Scientist: The target is the 50S ribosomal protein L7ae-like protein from Eubacteriales.

Target sequence: MEQRLRHPTDRVVGVKQVLRAVRDGKATRVFLCKDADEFLYRQVESLCQEKRVPLQIMDSMKELGKLCLVGVDTAAAALLK

Starting nanobody, numbered sequentially along the chain: DVQLVESGGGSVQAGGSLRLSCAASGRISSFDNLAWFRQAPGKEREFVVAIFLEIGNTSYADSVKGRFTISVDNAKDTVYLQMNSLKPEDTAVYYCAALNIPGGDSSYEIYWGLGTQVTVSS

Modelled complex:
């Protein structure tokens, strides 16, 4: 599951991209960091609940950024179908 | 930069309704997200509702689902909060907030309004 985050063609990175993917039915799993700003966190959490997309809570934005092999802190990422 | 000014607060008996308005000094459509938060005396500020404007998706706190509705009027650069079936527990200062994420999740801007008092009596 998390190993696919390394591959840009298998995933999207960032709250905006995650919300788009979940809306469009393209996301199979979402990773969401508990240290994200509440405004960002609540938007992702609520849409995943509504669309019934599995949500996995991550410890930190720094860790998720590393898993996705991006050079920035990342609040959310999604695996694609 | 952008200023957000809330209005429509006041006192109402339990079971009543109020409609809050938040007028923006700039184009409300230029933000990524709009939200309402609230803060009761002696408590931390809590999330009430947000809307992601590009998608139109709304996210409500469980405590207000089915009772509160957010809406946006782009022509008036105003966001609204319709509050129905009000309870004493809804008593708080309500804040409008706007969010931009121009660079990514760690590069965001939040603008807060000054707040409007809502008091719900038994």

Colleague: All structures and binding effects here are model predictions, not experimental findings.

Scientist: What does D105G do in the binder's CDR3?

Colleague: It is predicted to be damaging. D105 rests against target G14, V15, T74 and A75 and hydrogen bonds to the backbone of V15, A75 and A76. Glycine has no side chain to do this, and no reliable pose emerges.

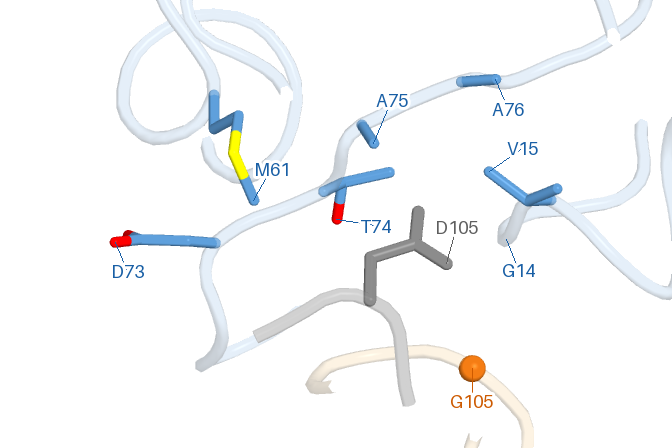
D105G overlaid on the earlier pose near target V15, A75 and A76, with the old side chain gray, the new orange and the target blue. Throughout, dashed lines are the polar contacts of just the one model drawn; the discussion ignores those that don't recur across predictions.

Scientist: And D32N, in CDR1?

Colleague: Predicted binding is weaker. D32 forms a salt bridge with K16 on a target helix, whereas neutral asparagine only grazes it. The charge probably matters.

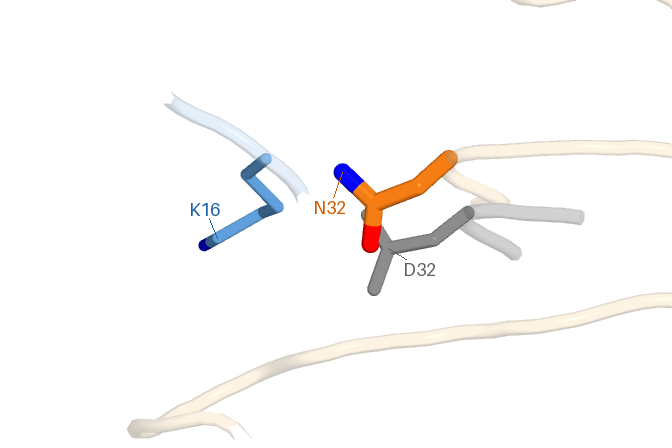
D32N beside target K16.

Scientist: What about N57M in CDR2, together with D105A?

Colleague: Predicted binding is much weaker, with no dependable pose. N57's contact with target L47 and D105's hydrogen bonds are both disturbed, so methionine cannot be judged separately.

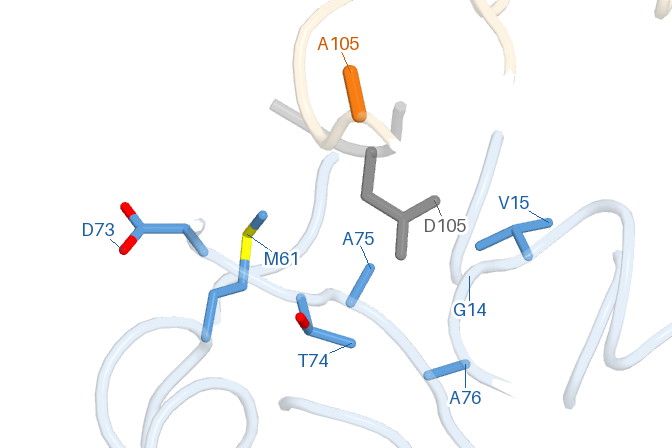
D105A overlaid on the earlier pose near target V15, A75 and A76.

Scientist: How does N57F fare alone?

Colleague: It is predicted to be tolerated, with little change. The ring extends the contact from target L47 to S46 and E50 along the same helix, but binder I55 loses target L19. The starting design remains the reference.

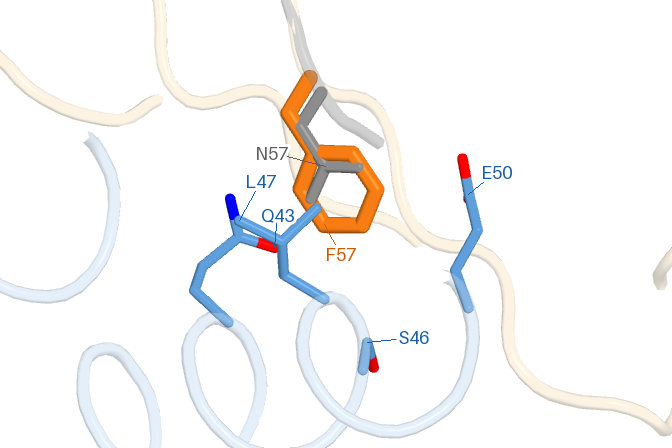
N57F beside target S46, L47 and E50.

Scientist: Suppose F52L in CDR2 comes with S106G in CDR3?

Colleague: That is predicted to be very damaging. F52 lies against target K16 and L19, while S106 only brushes target M61 and D73. The variant has no trustworthy pose to show which swap is responsible.

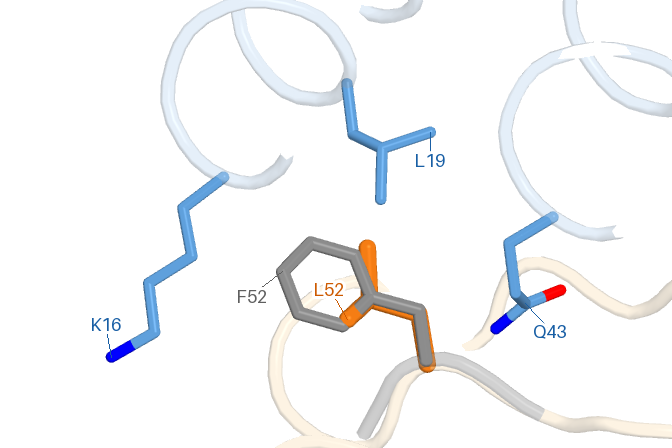
F52L overlaid on the earlier pose near target K16, L19 and Q43.

Scientist: What happens with L99I, in CDR3?

Colleague: Predicted binding is much stronger, and this becomes the reference. Both side chains touch target F39, and binder F37 actually loses that contact, so the contacts don't explain the gain. Isoleucine's branching near the backbone may steady the loop.

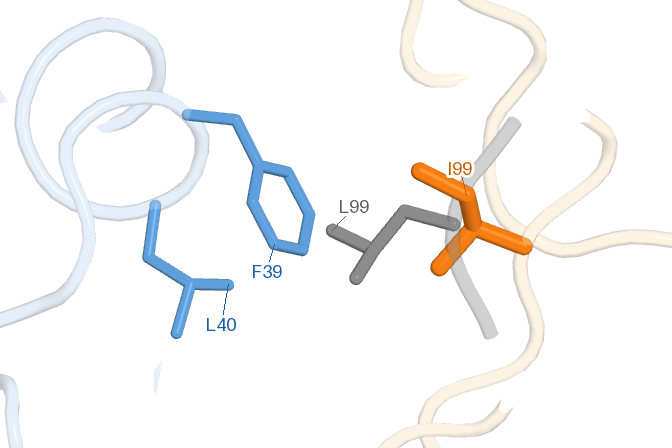
L99I beside target F39 and L40.

Scientist: Building on that, D32A with S59A in CDR2?

Colleague: The pair is predicted to be damaging. A59 keeps serine's contacts with target R42 and Q43, but A32 gives up the salt bridge to target K16. That loss is the likelier cause, given D32N.

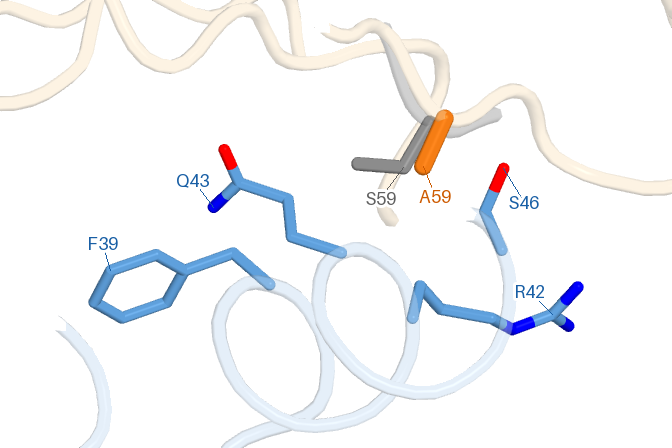
S59A beside target R42 and Q43.

Scientist: And N33H in CDR1 with D105Y?

Colleague: Predicted binding is far weaker. H33 touches target F39 and Q43 but lacks asparagine's hydrogen bond to Q43. Y105 moves toward target V13 and V72, and a backbone-to-backbone bond with A75 replaces aspartate's network. Either change could contribute.

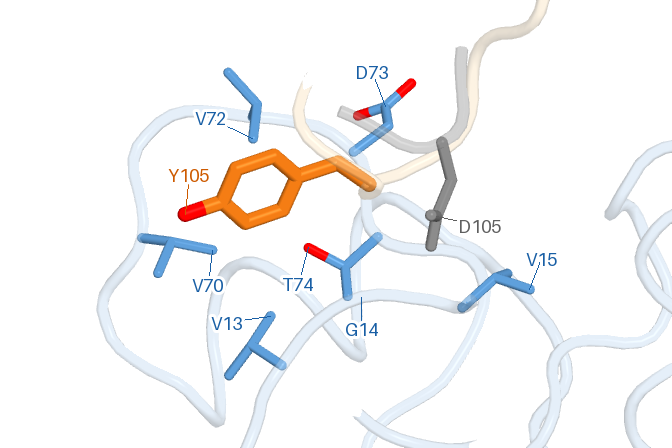
D105Y near target V13, V15 and V72.

Scientist: What does F52N do?

Colleague: The swap is predicted to be tolerated, leaving the reference unchanged. Asparagine trades the ring's contacts with target K16 and L19 for a hydrogen bond to Q43, while binder I55 reaches target L47. These gains may compensate, so a ring seems optional here.

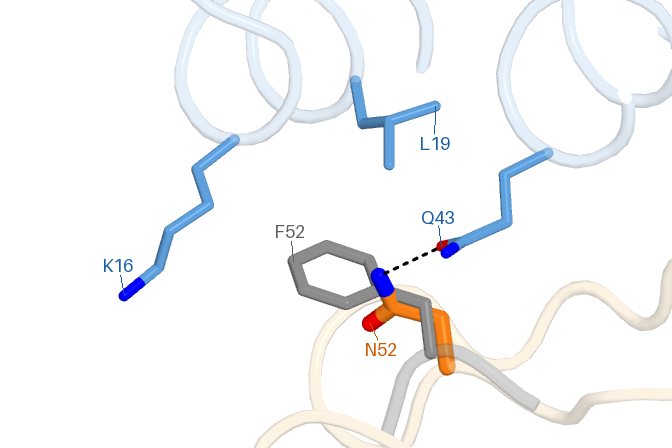
F52N among target K16, L19 and Q43.

Scientist: How about D105G with Y108W, both in CDR3?

Colleague: Together they are predicted to be highly damaging, and no pose is convincing. Y108 hydrogen bonds to target D37 and lies against F39 and L40. Tryptophan might fit poorly there, but D105G was already harmful alone.

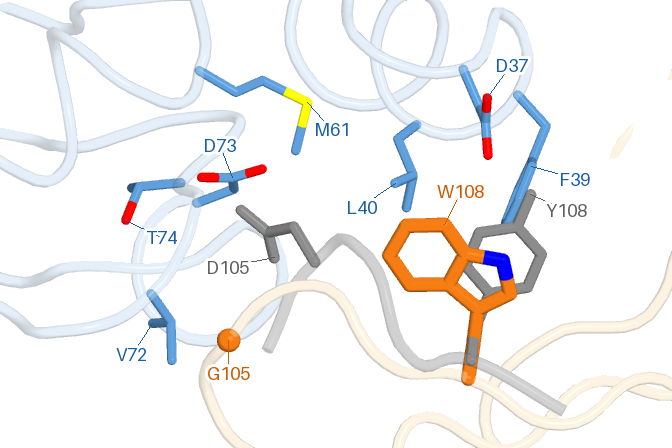
D105G and Y108W overlaid on the earlier pose near target D37, F39 and T74.

Scientist: Take L34M in CDR1 with I99G and Y108R.

Colleague: Predicted binding is much weaker, and the pose is unresolved. L34 has no lasting target contact, but I99 and Y108 both cover target F39. Stripping away those hydrophobic surfaces plausibly hurts, though no swap is isolated.

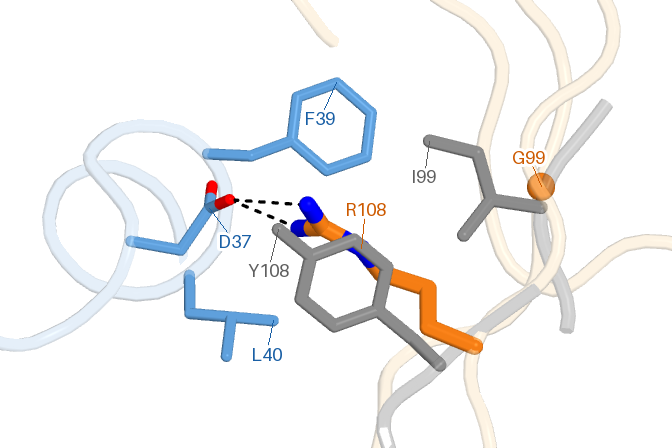
I99G and Y108R near target D37, F39 and L40.

Scientist: And N57V with D105F?

Colleague: This variant is predicted to be severely damaging. V57 still touches target L47 but cannot keep asparagine's hydrogen bond to the Q43 backbone. F105 meets target V13, V72 and T74 without aspartate's hydrogen bonds. New contacts from binder G104 and S106 apparently cannot compensate.

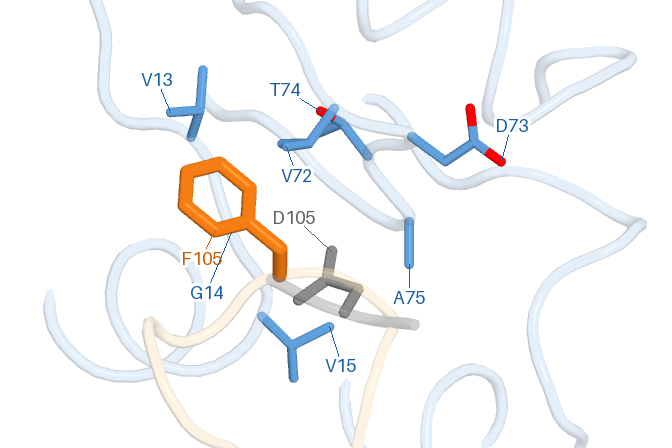
D105F near target V13, V72 and T74.

Scientist: What about F31Y in CDR1, with N57Y and T58P in CDR2?

Colleague: They are predicted to be advantageous, and all three enter the reference. Y57 spreads over target S46, L47 and E50 and hydrogen bonds to the S46 backbone. P58 loses threonine's backbone bond to S46, though it may stiffen the loop. Neither residue at position 31 steadily touches the target. The credit is collective.

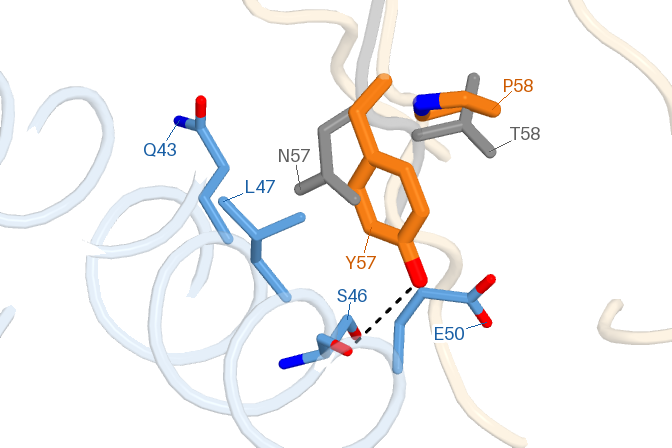
N57Y and T58P beside target S46, L47 and E50.

Scientist: Now F52L with S106D?

Colleague: Predicted binding is far weaker. The pose shifts, and L52 leaves target K16 and L19 for L47. D106 bonds to the backbone of target V15 and A75, perhaps competing for D105's site. Binder D32 also loses its packing against target K16.

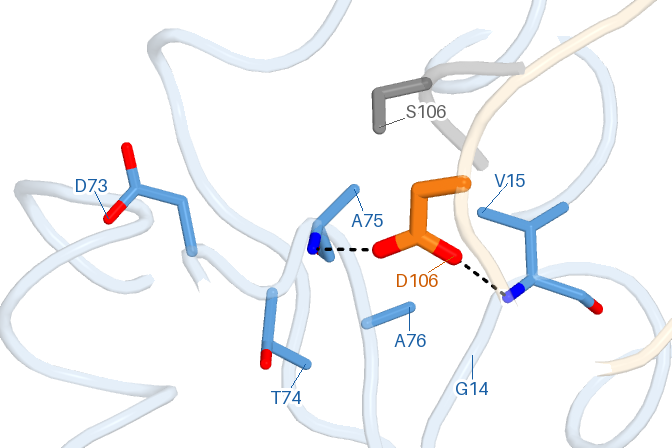
S106D near target G14, V15 and A75, with the old binder overlaid on the new pose.

Scientist: How do Y57S, I101Y in CDR3 and D105N work together?

Colleague: They are predicted to be very damaging. S57 trades broad helix contact for a hydrogen bond to target E50. Y101 adds target L40 and a bond to Q43, but loses the backbone bond to K16. N105 abandons aspartate's network and touches target V72, suggesting that similar shape is insufficient without the charge.

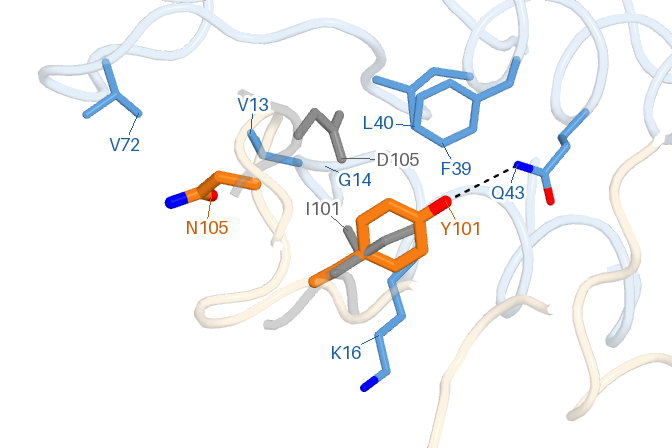
D105N and I101Y near target K16, Q43 and V72, with the old binder overlaid on the new pose.

Scientist: And I55D in CDR2 with D105N?

Colleague: Predicted binding is much weaker, with no credible pose. I55 leans on target L19 and R23. Aspartate might suit the arginine but hardly the leucine, and losing D105 confounds the comparison.

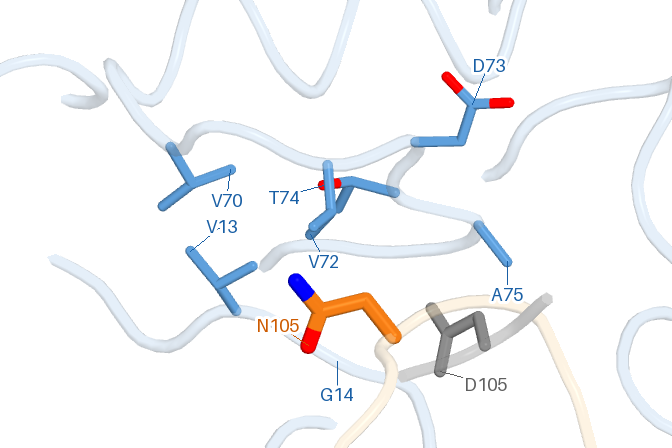
D105N near target G14, T74 and A75.

Scientist: What comes of Y57F with I101F?

Colleague: Predicted binding is stronger, so both join the reference. F57 keeps target S46, L47 and E50 despite losing the hydroxyl's bond. F101 preserves the contact and backbone bond with target K16 while adding V15 and L40. That extra hydrophobic coverage may explain the gain, though it isn't isolated.

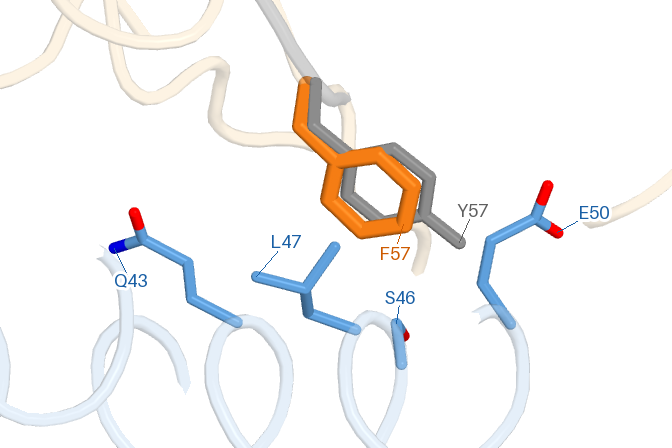
Y57F beside target S46, L47 and E50.

Scientist: Then F57L with S59Q?

Colleague: The combination is predicted to be highly damaging. L57 only skims target L47, E50 and K51, while Q59 leaves target R42 and Q43 for S46. Binder E54 and D62 lose salt bridges to target R23 and R42, respectively. A smaller residue at 57 and a longer one at 59 may seat the binder poorly.

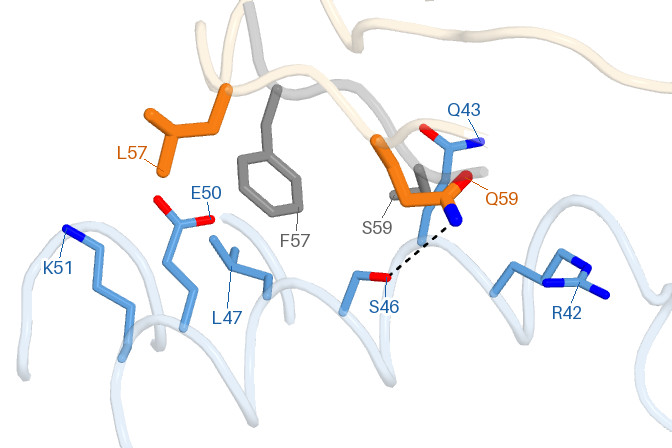
F57L and S59Q along target R42, S46, L47 and E50.

Scientist: And F52L with E54V in CDR2, plus S106N?

Colleague: Predicted binding is far weaker, without a reliable pose. Valine cannot make E54's salt bridges to target R20 and R23. That is a plausible cost, but the other positions were also changed in earlier unfavorable variants.

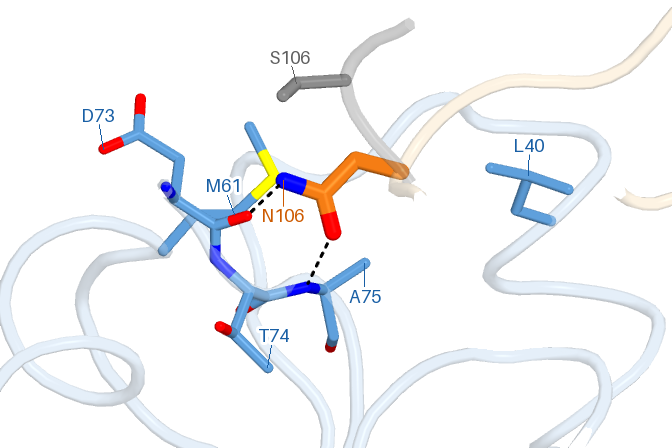
S106N near target M61, D73 and T74.

Scientist: Which design is best overall?

Colleague: The one carrying F31Y, N57F, T58P, L99I and I101F. Its predicted binding is much stronger than the start's, and its interface is modelled confidently.

Final sequence: DVQLVESGGGSVQAGGSLRLSCAASGRISSYDNLAWFRQAPGKEREFVVAIFLEIGFPSYADSVKGRFTISVDNAKDTVYLQMNSLKPEDTAVYYCAAINFPGGDSSYEIYWGLGTQVTVSS

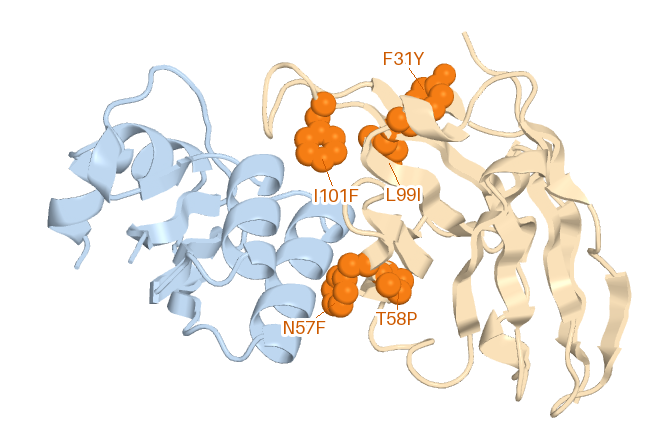
The final complex, with the target pale blue, the binder pale orange and the changed side chains as orange spheres.

Scientist: So what does this target want from a binder?

Colleague: The predictions favor aspartate at binder position 105, bonding to the backbone of target V15, A75 and A76, and another at 32, pairing with target K16. Binder E54 and D62 supply further salt bridges to the target's arginines.

They also favor hydrophobic cover: isoleucine at 99 and tyrosine at 108 against target F39, and phenylalanine at 101 against target V15, K16 and L40. An aromatic ring at 57 suits target S46, L47 and E50, with small serine retained at 59, although the ring alone brought no gain. Position 52 accepts phenylalanine or asparagine.

Avoid replacing D105 or neutralizing D32. Be wary too of leucine at 52 and of changing S106, although those were only seen in combination.